# Side-chain swaps in a nanobody against a Thermosulfurimonas protein

The target is a nucleotidyltransferase domain-containing protein from Thermosulfurimonas.

Target sequence: MVAPREIQNVEDLREFLRRFVLGRRVRIYLFGSRARGDSTETSDVDLALEGPPEEVRRLLVELSEICEESCLPQKVDLVDLNLVEESFRQRVRKEGILWAP

Starting nanobody, numbered sequentially along the chain: QVQLVESGGGLVQAGGSLRLSCAASESLSSLLQIGWFRQAPGPEREFVATIVLSDGSTYYRNSVKGRFTISRDNAKNTVYLQMNNMKPEDTAVYYCAALRLSKERPGYVRRYWGQGTQVTVSS

Here is the predicted structure of the unmutated complex.
């Protein structure tokens, strides 16, 4: 697995996430301003995870630690899609960008 | 809002021991995980140790394995970091950090930080 310090920008994070979910039944969507195209360089990175509830929960904890130790200047917000309202989930699927797998 | 209060920092000689405490303002069972980061002079906090509260699993930065132990006391809503065989490179401000599901924004995960406690290891 890539060392967290090697994650220095948003593109590094995307490449890490593709490898991070290999062999797991989890999808990760980018959503929010960066997915809509109205973000700035400093905007948060909003990520939503969908998949089996226990697997998503484990990955949320792991990702939170990885992102915190990374060299990313941006804040990463993590969301469990199992726990949101259906309208939110549909908006993520409609407006979001699948980042992983 | 989770409040985290660290205590137990101070000055210790190389090879010595120190125990940090982190008291949480709510039950540990309501958190996803709680643990410790540290920041030496420099811009980045680094992970030290964490405990996953659902199953008690513990995780450590490689450089502290065998020297540091994280533990909890659920009755006191407190997590401890026992630091043995301390080295000058352990000098840092140590921060307690907890993860919890947000009650205000369903599905979101939030991290909360304490104010930090200074640990200094002299040679």
């Amino acid at each position: 697995m890539v060392a967290p310090r090697e994650i220095q920008n948003v593109e590094d994070l995307r490449e890490f996430l593709r490898r991070f979910v290999l062999g797991r039944r989890v999808r990760i969507y980018l959503f929010g301003s960066r997915a809509r195209g109205d973000s700035t360089e400093t905007s948060d990175v909003d990520l939503a995870l969908e998949g089996p509830p226990e697997e998503v929960r484990r990955l949320l904890v792991e990702l939170s630690e990885i992102c915190e130790e990374s060299c990313l200047p941006q804040k990463v917000d993590l969301v469990d899609l199992n726990l949101v309202e259906e309208s939110f989930r549909q908006r993520v699927r409609k407006e979001g960008i699948l980042w992983a797998p | 809002q989770v409040q985290l209060v660290e205590s137990g920092g101070g000055l210790v000689q190389a090879g010595g021991s120190l125990r940090l405490s982190c008291a949480a303002s709510e039950s540990l069972s309501s958190l996803l995980q709680i643990g410790w980061f540290r920041q030496a002079p420099g811009p980045e906090r680094e992970f030290v140790a964490t405990i996953v509260l659902s199953d008690g699993s513990t995780y450590y930065r490689n450089s502290v394995k065998g020297r540091f132990t994280i533990s909890r006391d659920n009755a006191k809503n407190t997590v401890y970091l026992q630091m043995n065989n301390m080295k000058p490179e352990d000098t840092a401000v140590y921060y307690c950090a907890a993860l919890r599901l947000s009650k205000e924004r369903p599905g979101y995960v939030r991290r909360y930080w304490g104010q930090g406690t200074q640990v200094t290891v002299s040679s």

All structures and outcomes described here are computed rather than measured, and real binding may differ.

## 1. Position 32 in CDR1

The first swap in the nanobody is L to F at position 32, where the leucine only grazes the target's R57 and V61. This variant is a poorer predicted binder than the starting design, which remains the incumbent. F32 makes fuller contact with both residues, but the binder's R111 no longer rests against the target's E68. Accommodating the ring may shift the binder at a cost elsewhere.

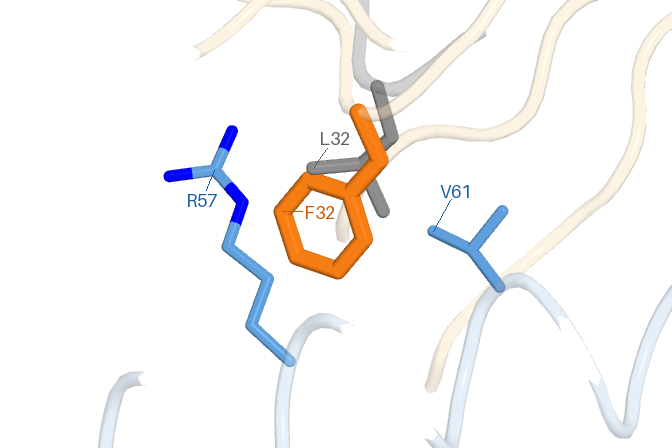
L to F at position 32 near the target's R57 and V61, with the old side chain in gray, the new one in orange and target residues in blue. Dashes in these pictures mark polar contacts in a single prediction; some don't hold up in repeat predictions, and the text doesn't count them.

## 2. Position 32 in CDR1

The same leucine, at the fringe of the target's R57 and V61, now changes from L to D. The swap is predicted to impair binding severely and is dropped. No reliable complex emerges. Although aspartate could in principle pair with R57, the position probably needs a nonpolar side chain.

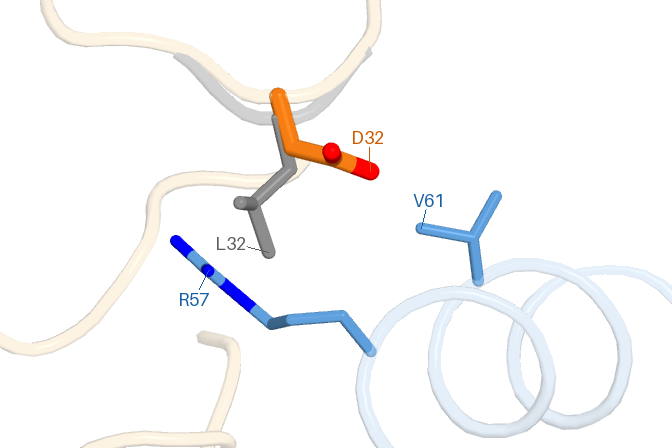
L to D at position 32, laid onto the incumbent's pose near the target's R57 and V61.

## 3. Position 108 in CDR3

This variant has Y to R at position 108, replacing a ring that lies against the target's D77, V79 and F88. It is a poorer predicted binder, so tyrosine stays. R108 keeps touching V79 and forms a salt bridge with D77, but gives up F88, while the binder's V109 loses its backbone hydrogen bond to the target's L78. The charge pair apparently cannot repay the lost aromatic contact and backbone pairing.

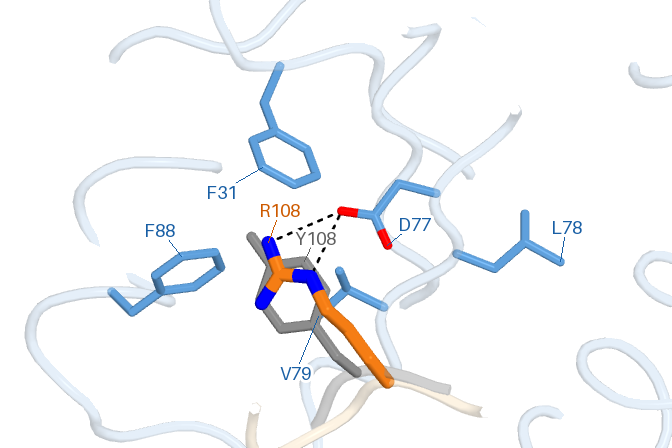
Y to R at position 108, with the target's F31, D77, L78, V79 and F88.

## 4. Position 99 in CDR3

Next comes L to N at position 99, where the leucine sits against S64 on a target helix. The swap is predicted to improve binding, and the variant becomes the incumbent. N99 hydrogen-bonds to S64. The binder's Q33 gains a hydrogen bond to the backbone of the target's V61, and its V52 meets that same valine, although its F47 loses side-chain contact with the target's E69. An amide suits a serine neighbor, but the gain may owe as much to this wider resettling.

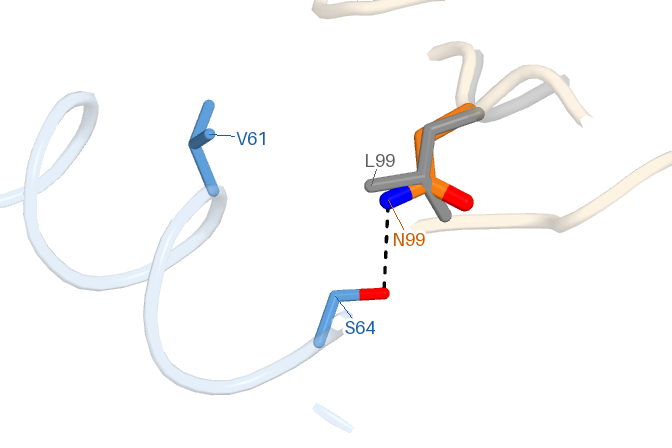
L to N at position 99, beside the target's V61 and S64.

## 5. Position 107 in CDR3

The swap is G to T at position 107. The glycine's backbone hydrogen-bonds to the backbone of D80, on a target strand. The variant is a much poorer predicted binder and is set aside. Its placement on the target is uncertain. A branched side chain may crowd the strand or prevent a backbone conformation that glycine adopts easily.

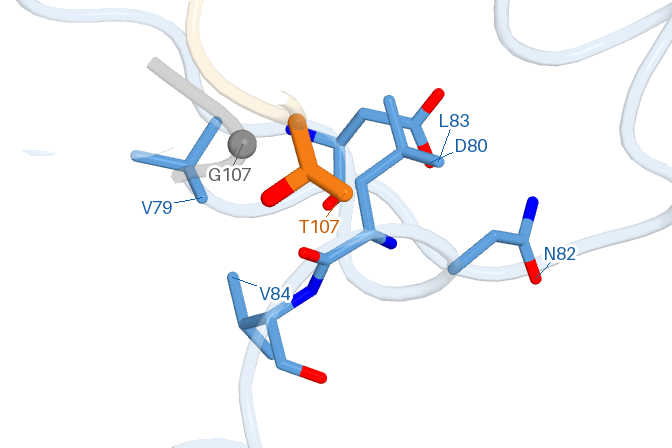
G to T at position 107, laid onto the incumbent's pose near the target's V79, D80, L83 and V84.

## 6. Position 32 in CDR1

Here the change is L to I at position 32, whose leucine touches the target's R57 in the incumbent. The result is a better predicted binder, and I32 is carried forward. Isoleucine reaches the target's L60, while the binder's T50 and Y59 gain contact with the target's E65 and E62, respectively. Taken with the phenylalanine and aspartate variants, this suggests a preference for a modest aliphatic side chain whose shape helps neighboring residues settle.

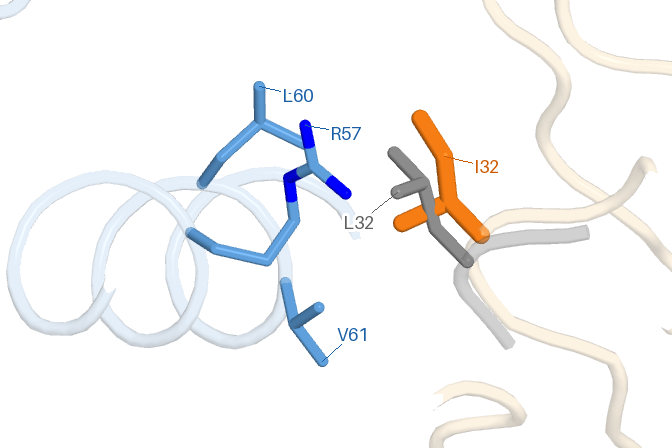
L to I at position 32, with the target's R57, L60 and V61.

## 7. Positions 107 and 108 in CDR3

This variant combines G to A at position 107 with Y to F at position 108. The glycine pairs with the backbone of the target's D80, and the tyrosine contacts its F31, D77, V79 and F88. Together the swaps are predicted to impair binding greatly, and neither is kept. The complex cannot be modelled with confidence. The earlier threonine result casts suspicion on replacing glycine, but loss of the tyrosine hydroxyl could also contribute.

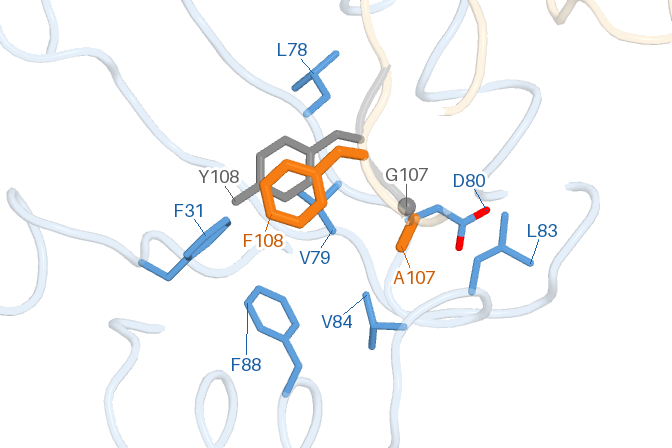
G to A at position 107 and Y to F at position 108, near the target's F31, V79, D80 and F88.

## 8. Position 52 in CDR2

The binder's V52 rests against the target's V61, and the swap is V to Y at this position. A far poorer predicted binder results, leaving the incumbent in place. The variant finds no dependable binding arrangement. A valine-to-valine contact holds the surfaces close, probably too close to admit a tyrosine ring.

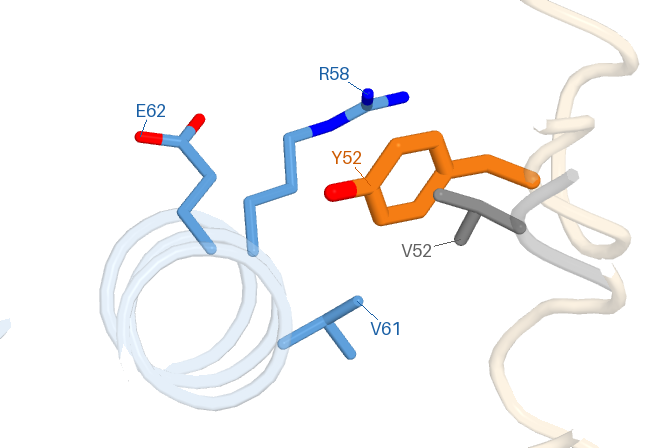
V to Y at position 52, with the target's R58, V61 and E62.

## 9. Positions 50 and 106

The swaps are T to N at position 50 in CDR2 and P to Y at position 106 in CDR3. The threonine touches and hydrogen-bonds to the target's E65, while the proline just brushes its L83 and V84. The pair is predicted to impair binding sharply and is discarded. With no trustworthy structure, the cause stays open: asparagine may fit E65 badly, or removing proline may change the shape of CDR3.

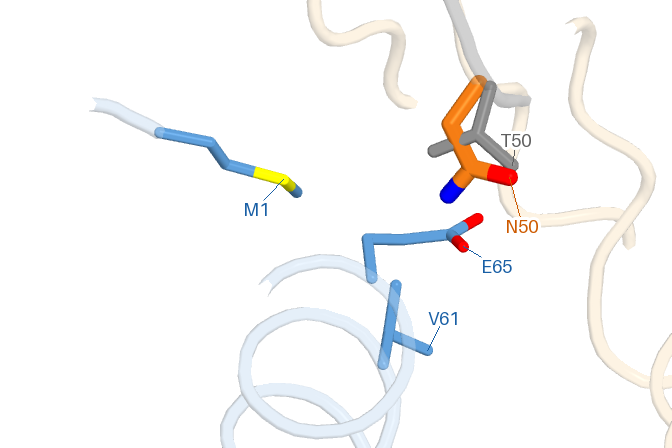
T to N at position 50, laid onto the incumbent's pose near the target's V61 and E65.

## 10. Position 33 in CDR1

This variant carries Q to Y at position 33. The glutamine lies against the target's V61 and hydrogen-bonds to both its backbone and E65. The variant is a much poorer predicted binder, and Q33 stays. No convincing complex forms in the prediction. A rigid ring is plausibly too bulky this close to the helix, even with a hydroxyl available for bonding.

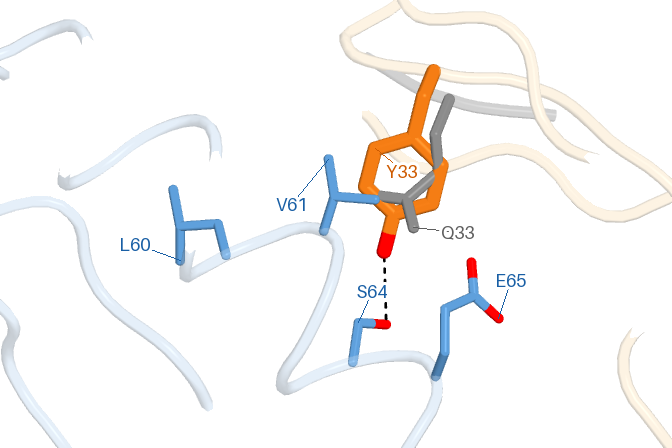
Q to Y at position 33, with the target's L60, V61, S64 and E65.

## 11. Positions 50 and 59 in CDR2

Here T to H at position 50 accompanies Y to F at position 59. The threonine hydrogen-bonds to the target's E65, and the tyrosine lies across its V61 and E62. Predicted binding is greatly impaired, so both swaps are dropped. The pose is unresolved, and the effects cannot be separated. Both variants that replace T50 fare badly, which hints that its small hydroxyl-bearing side chain matters, though each carries another swap.

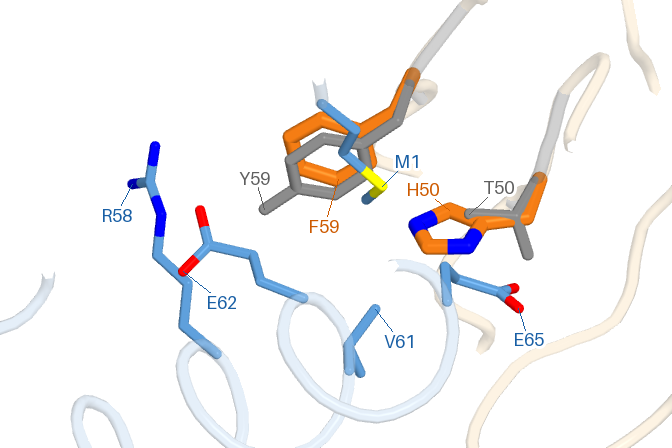
T to H at position 50 and Y to F at position 59, laid onto the incumbent's pose near the target's V61, E62 and E65.

## 12. Position 33 in CDR1

The swap is Q to F at position 33, replacing the glutamine that hydrogen-bonds to the target's E65 and V61 backbone. This is a far poorer predicted binder, and the incumbent stands. F33 touches the target's L60, V61 and S64, and the binder's I32 and F47 also gain contacts. However, the glutamine's hydrogen bonds vanish, the binder's T50 and V52 lose their snug fit against the helix, and its N99 no longer bonds to S64. As with tyrosine, bulk is the likely problem.

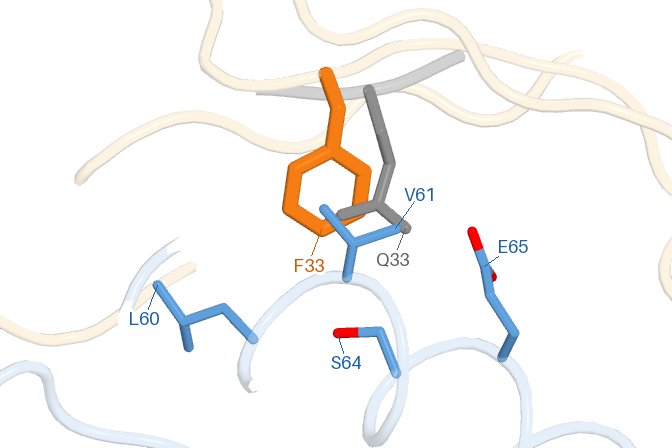
Q to F at position 33, beside the target's L60, V61, S64 and E65.

## 13. Positions 99 and 108 in CDR3

This variant joins N to T at position 99 with Y to S at position 108. The asparagine hydrogen-bonds to the target's S64, and the tyrosine covers its F31, D77, V79 and F88. The combination is predicted to impair binding severely and is not kept. No well-defined complex is obtained. Serine is too small to cover that largely nonpolar patch, a plausible cause, although threonine may share the blame.

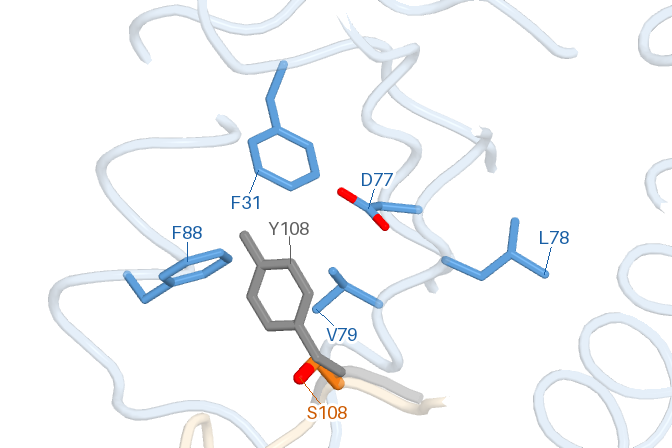
Y to S at position 108, laid onto the incumbent's pose near the target's F31, D77, V79 and F88.

## 14. Position 59 in CDR2

Next is Y to W at position 59, where the tyrosine contacts the target's V61 and E62. Predicted binding is essentially unchanged, and the incumbent keeps Y59. Tryptophan retains those contacts and extends to the target's E65. There seems to be room for a larger ring here, but little reward for covering more of this acidic surface.

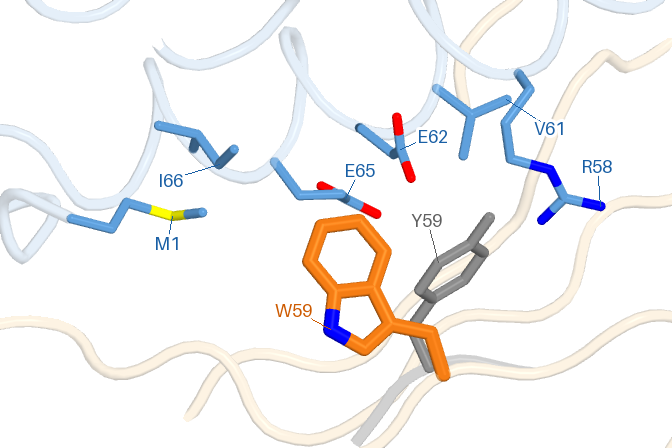
Y to W at position 59, with the target's V61, E62 and E65.

## 15. Positions 33 and 101

The swaps are Q to S at position 33 in CDR1 and L to Y at position 101 in CDR3. The glutamine touches the target's V61 and hydrogen-bonds to its backbone and to E65, while the leucine touches the target's L83. The variant is a better predicted binder and takes over as the incumbent.

S33 keeps contact with V61 but lacks the glutamine's hydrogen bonds. Y101 spans the target's L60, D80 and L83 and hydrogen-bonds to D80. The binder's I32 leaves L60, and its S54 and D55 meet the target's E54, the former through a hydrogen bond and the latter with like charges close together. Tyrosine suits a site mixing leucines with a carboxylate, and serine may let the helix sit closer, but neither swap can be credited alone.

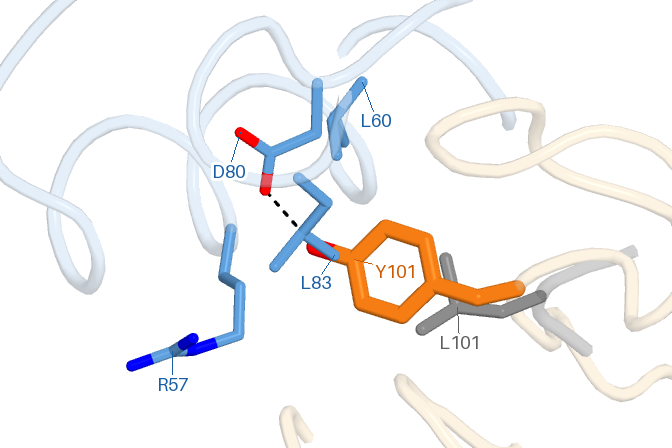
L to Y at position 101, with the target's R57, L60, D80 and L83.

## 16. Position 54 in CDR2

This variant has S to D at position 54, where the serine hydrogen-bonds to the target's E54 and R57. It is about as good a predicted binder as the incumbent, which is retained. The aspartate forms a salt bridge with R57, and the binder's D55 moves away from the target's E54. These electrostatic gains may simply balance the loss of the serine's hydrogen bonds.

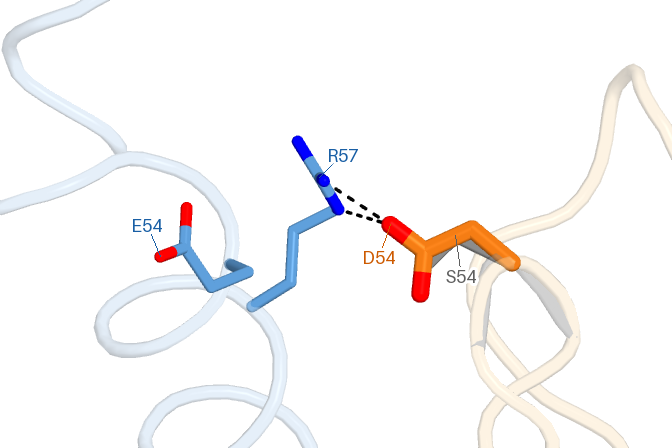
S to D at position 54, beside the target's E54 and R57.

## 17. Position 99 in CDR3

The swap N to L at position 99 restores the starting residue in place of the asparagine bonded to the target's S64. It makes little difference to predicted binding, and N99 stays. Leucine contacts the target's V61 and S64. The binder's R111 gains a salt bridge with the target's E68, while its V109 loses side-chain contact with the target's L78. Asparagine's earlier advantage thus seems to depend on its surroundings, which now include new residues at binder positions 32, 33 and 101.

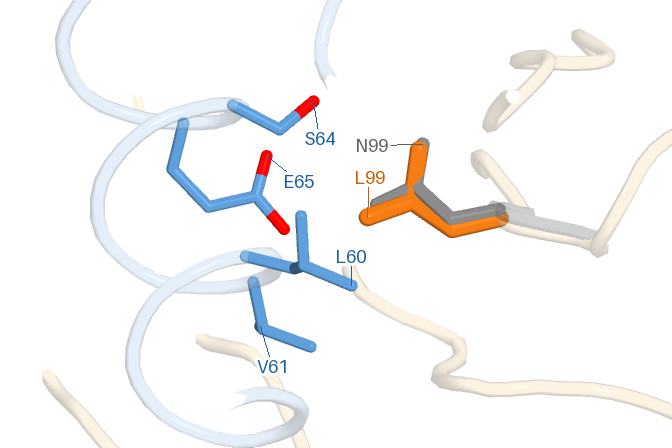
N to L at position 99, with the target's L60, V61, S64 and E65.

## 18. Positions 57 and 109

Here S to N at position 57 in CDR2 comes with V to A at position 109 in CDR3. The serine skims the target's R58, while the valine touches its L60 and L78 and pairs with the L78 backbone. Predicted binding stays about level, and neither swap is adopted. N57 remains peripheral. A109 loses side-chain contact with L78 but preserves the L60 contact and the backbone bond, which may matter more. Nearby, the binder's Y108 gains the target's D77, and its Y101 loses L60.

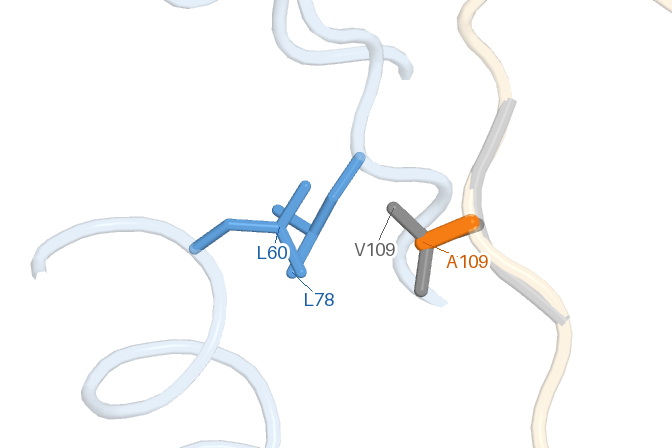
V to A at position 109, with the target's L60 and L78.

## 19. Position 109 in CDR3

The swap is V to L at position 109, where the valine meets the target's L60 and L78 and bonds to the L78 backbone. The variant is a comparable predicted binder, so the incumbent holds. Leucine preserves all these interactions. The binder's I32, Y59 and Y108 gain interactions with the target's R57, E62 and D77, respectively, while its Y101 loses L60. The position appears tolerant of aliphatic size as long as the backbone pairing survives.

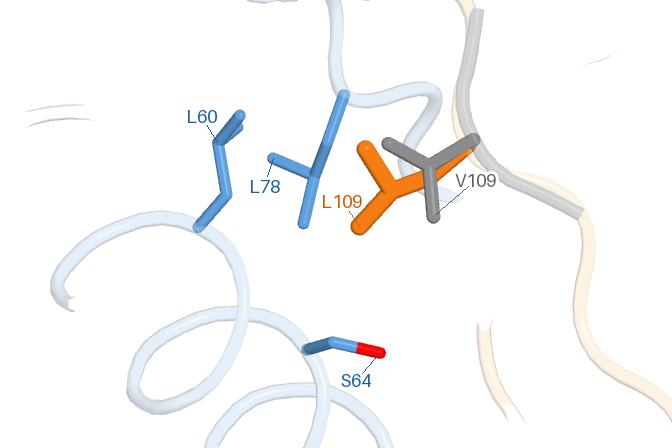
V to L at position 109, with the target's L60, S64 and L78.

## What this target wants from a binder

The best design is variant 15, a far better predicted binder than the starting nanobody, with a confidently modelled interface. It carries L to I at position 32, Q to S at position 33, L to N at position 99 and L to Y at position 101.

Final sequence: QVQLVESGGGLVQAGGSLRLSCAASESLSSLISIGWFRQAPGPEREFVATIVLSDGSTYYRNSVKGRFTISRDNAKNTVYLQMNNMKPEDTAVYYCAANRYSKERPGYVRRYWGQGTQVTVSS

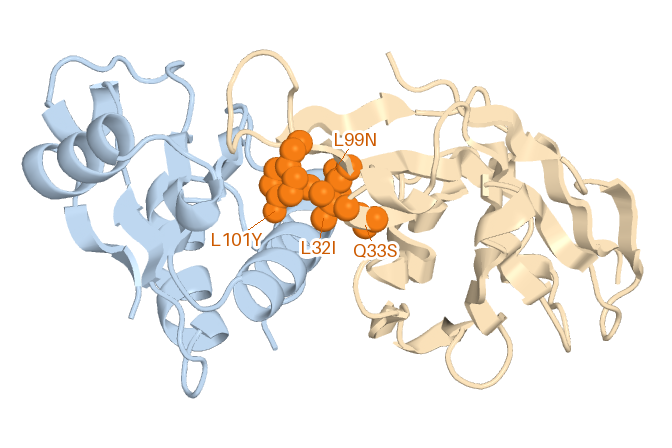
The final complex, with the target in pale blue, the binder in pale orange and side chains that differ from the start as orange spheres.

The predictions favor a CDR3 that pairs with the target's strand, with the binder's G107 and V109 bonding to the backbones of D80 and L78. They favor glycine at 107 and tyrosine at 108, against the target's V79 and F88, while 109 accepts aliphatic side chains of different sizes. Tyrosine at 101, introduced together with serine at 33, links the strand to the target's L60 and L83.

Around the target's V61, compact side chains are favored: serine at binder position 33, valine at 52 and, nearby, isoleucine at 32, although the last makes no clear target contact in the final model. The acidic side of that helix is met by polar partners, with the binder's T50 and R111 engaging E65 and its R61 pairing with E69. Framework residues F37, F47 and W113 add aromatic cover, though none of them is varied here. Binder positions 54, 59 and 99 allow some choice: serine or aspartate, tyrosine or tryptophan, and, in the final setting, asparagine or leucine.

The predictions argue against aromatic rings at binder positions 32, 33 and 52, an acid at 32, arginine at 108 and replacement of G107. An added contact or salt bridge is no assurance of better predicted binding, especially when it disturbs the backbone pairing or the close fit along the helix.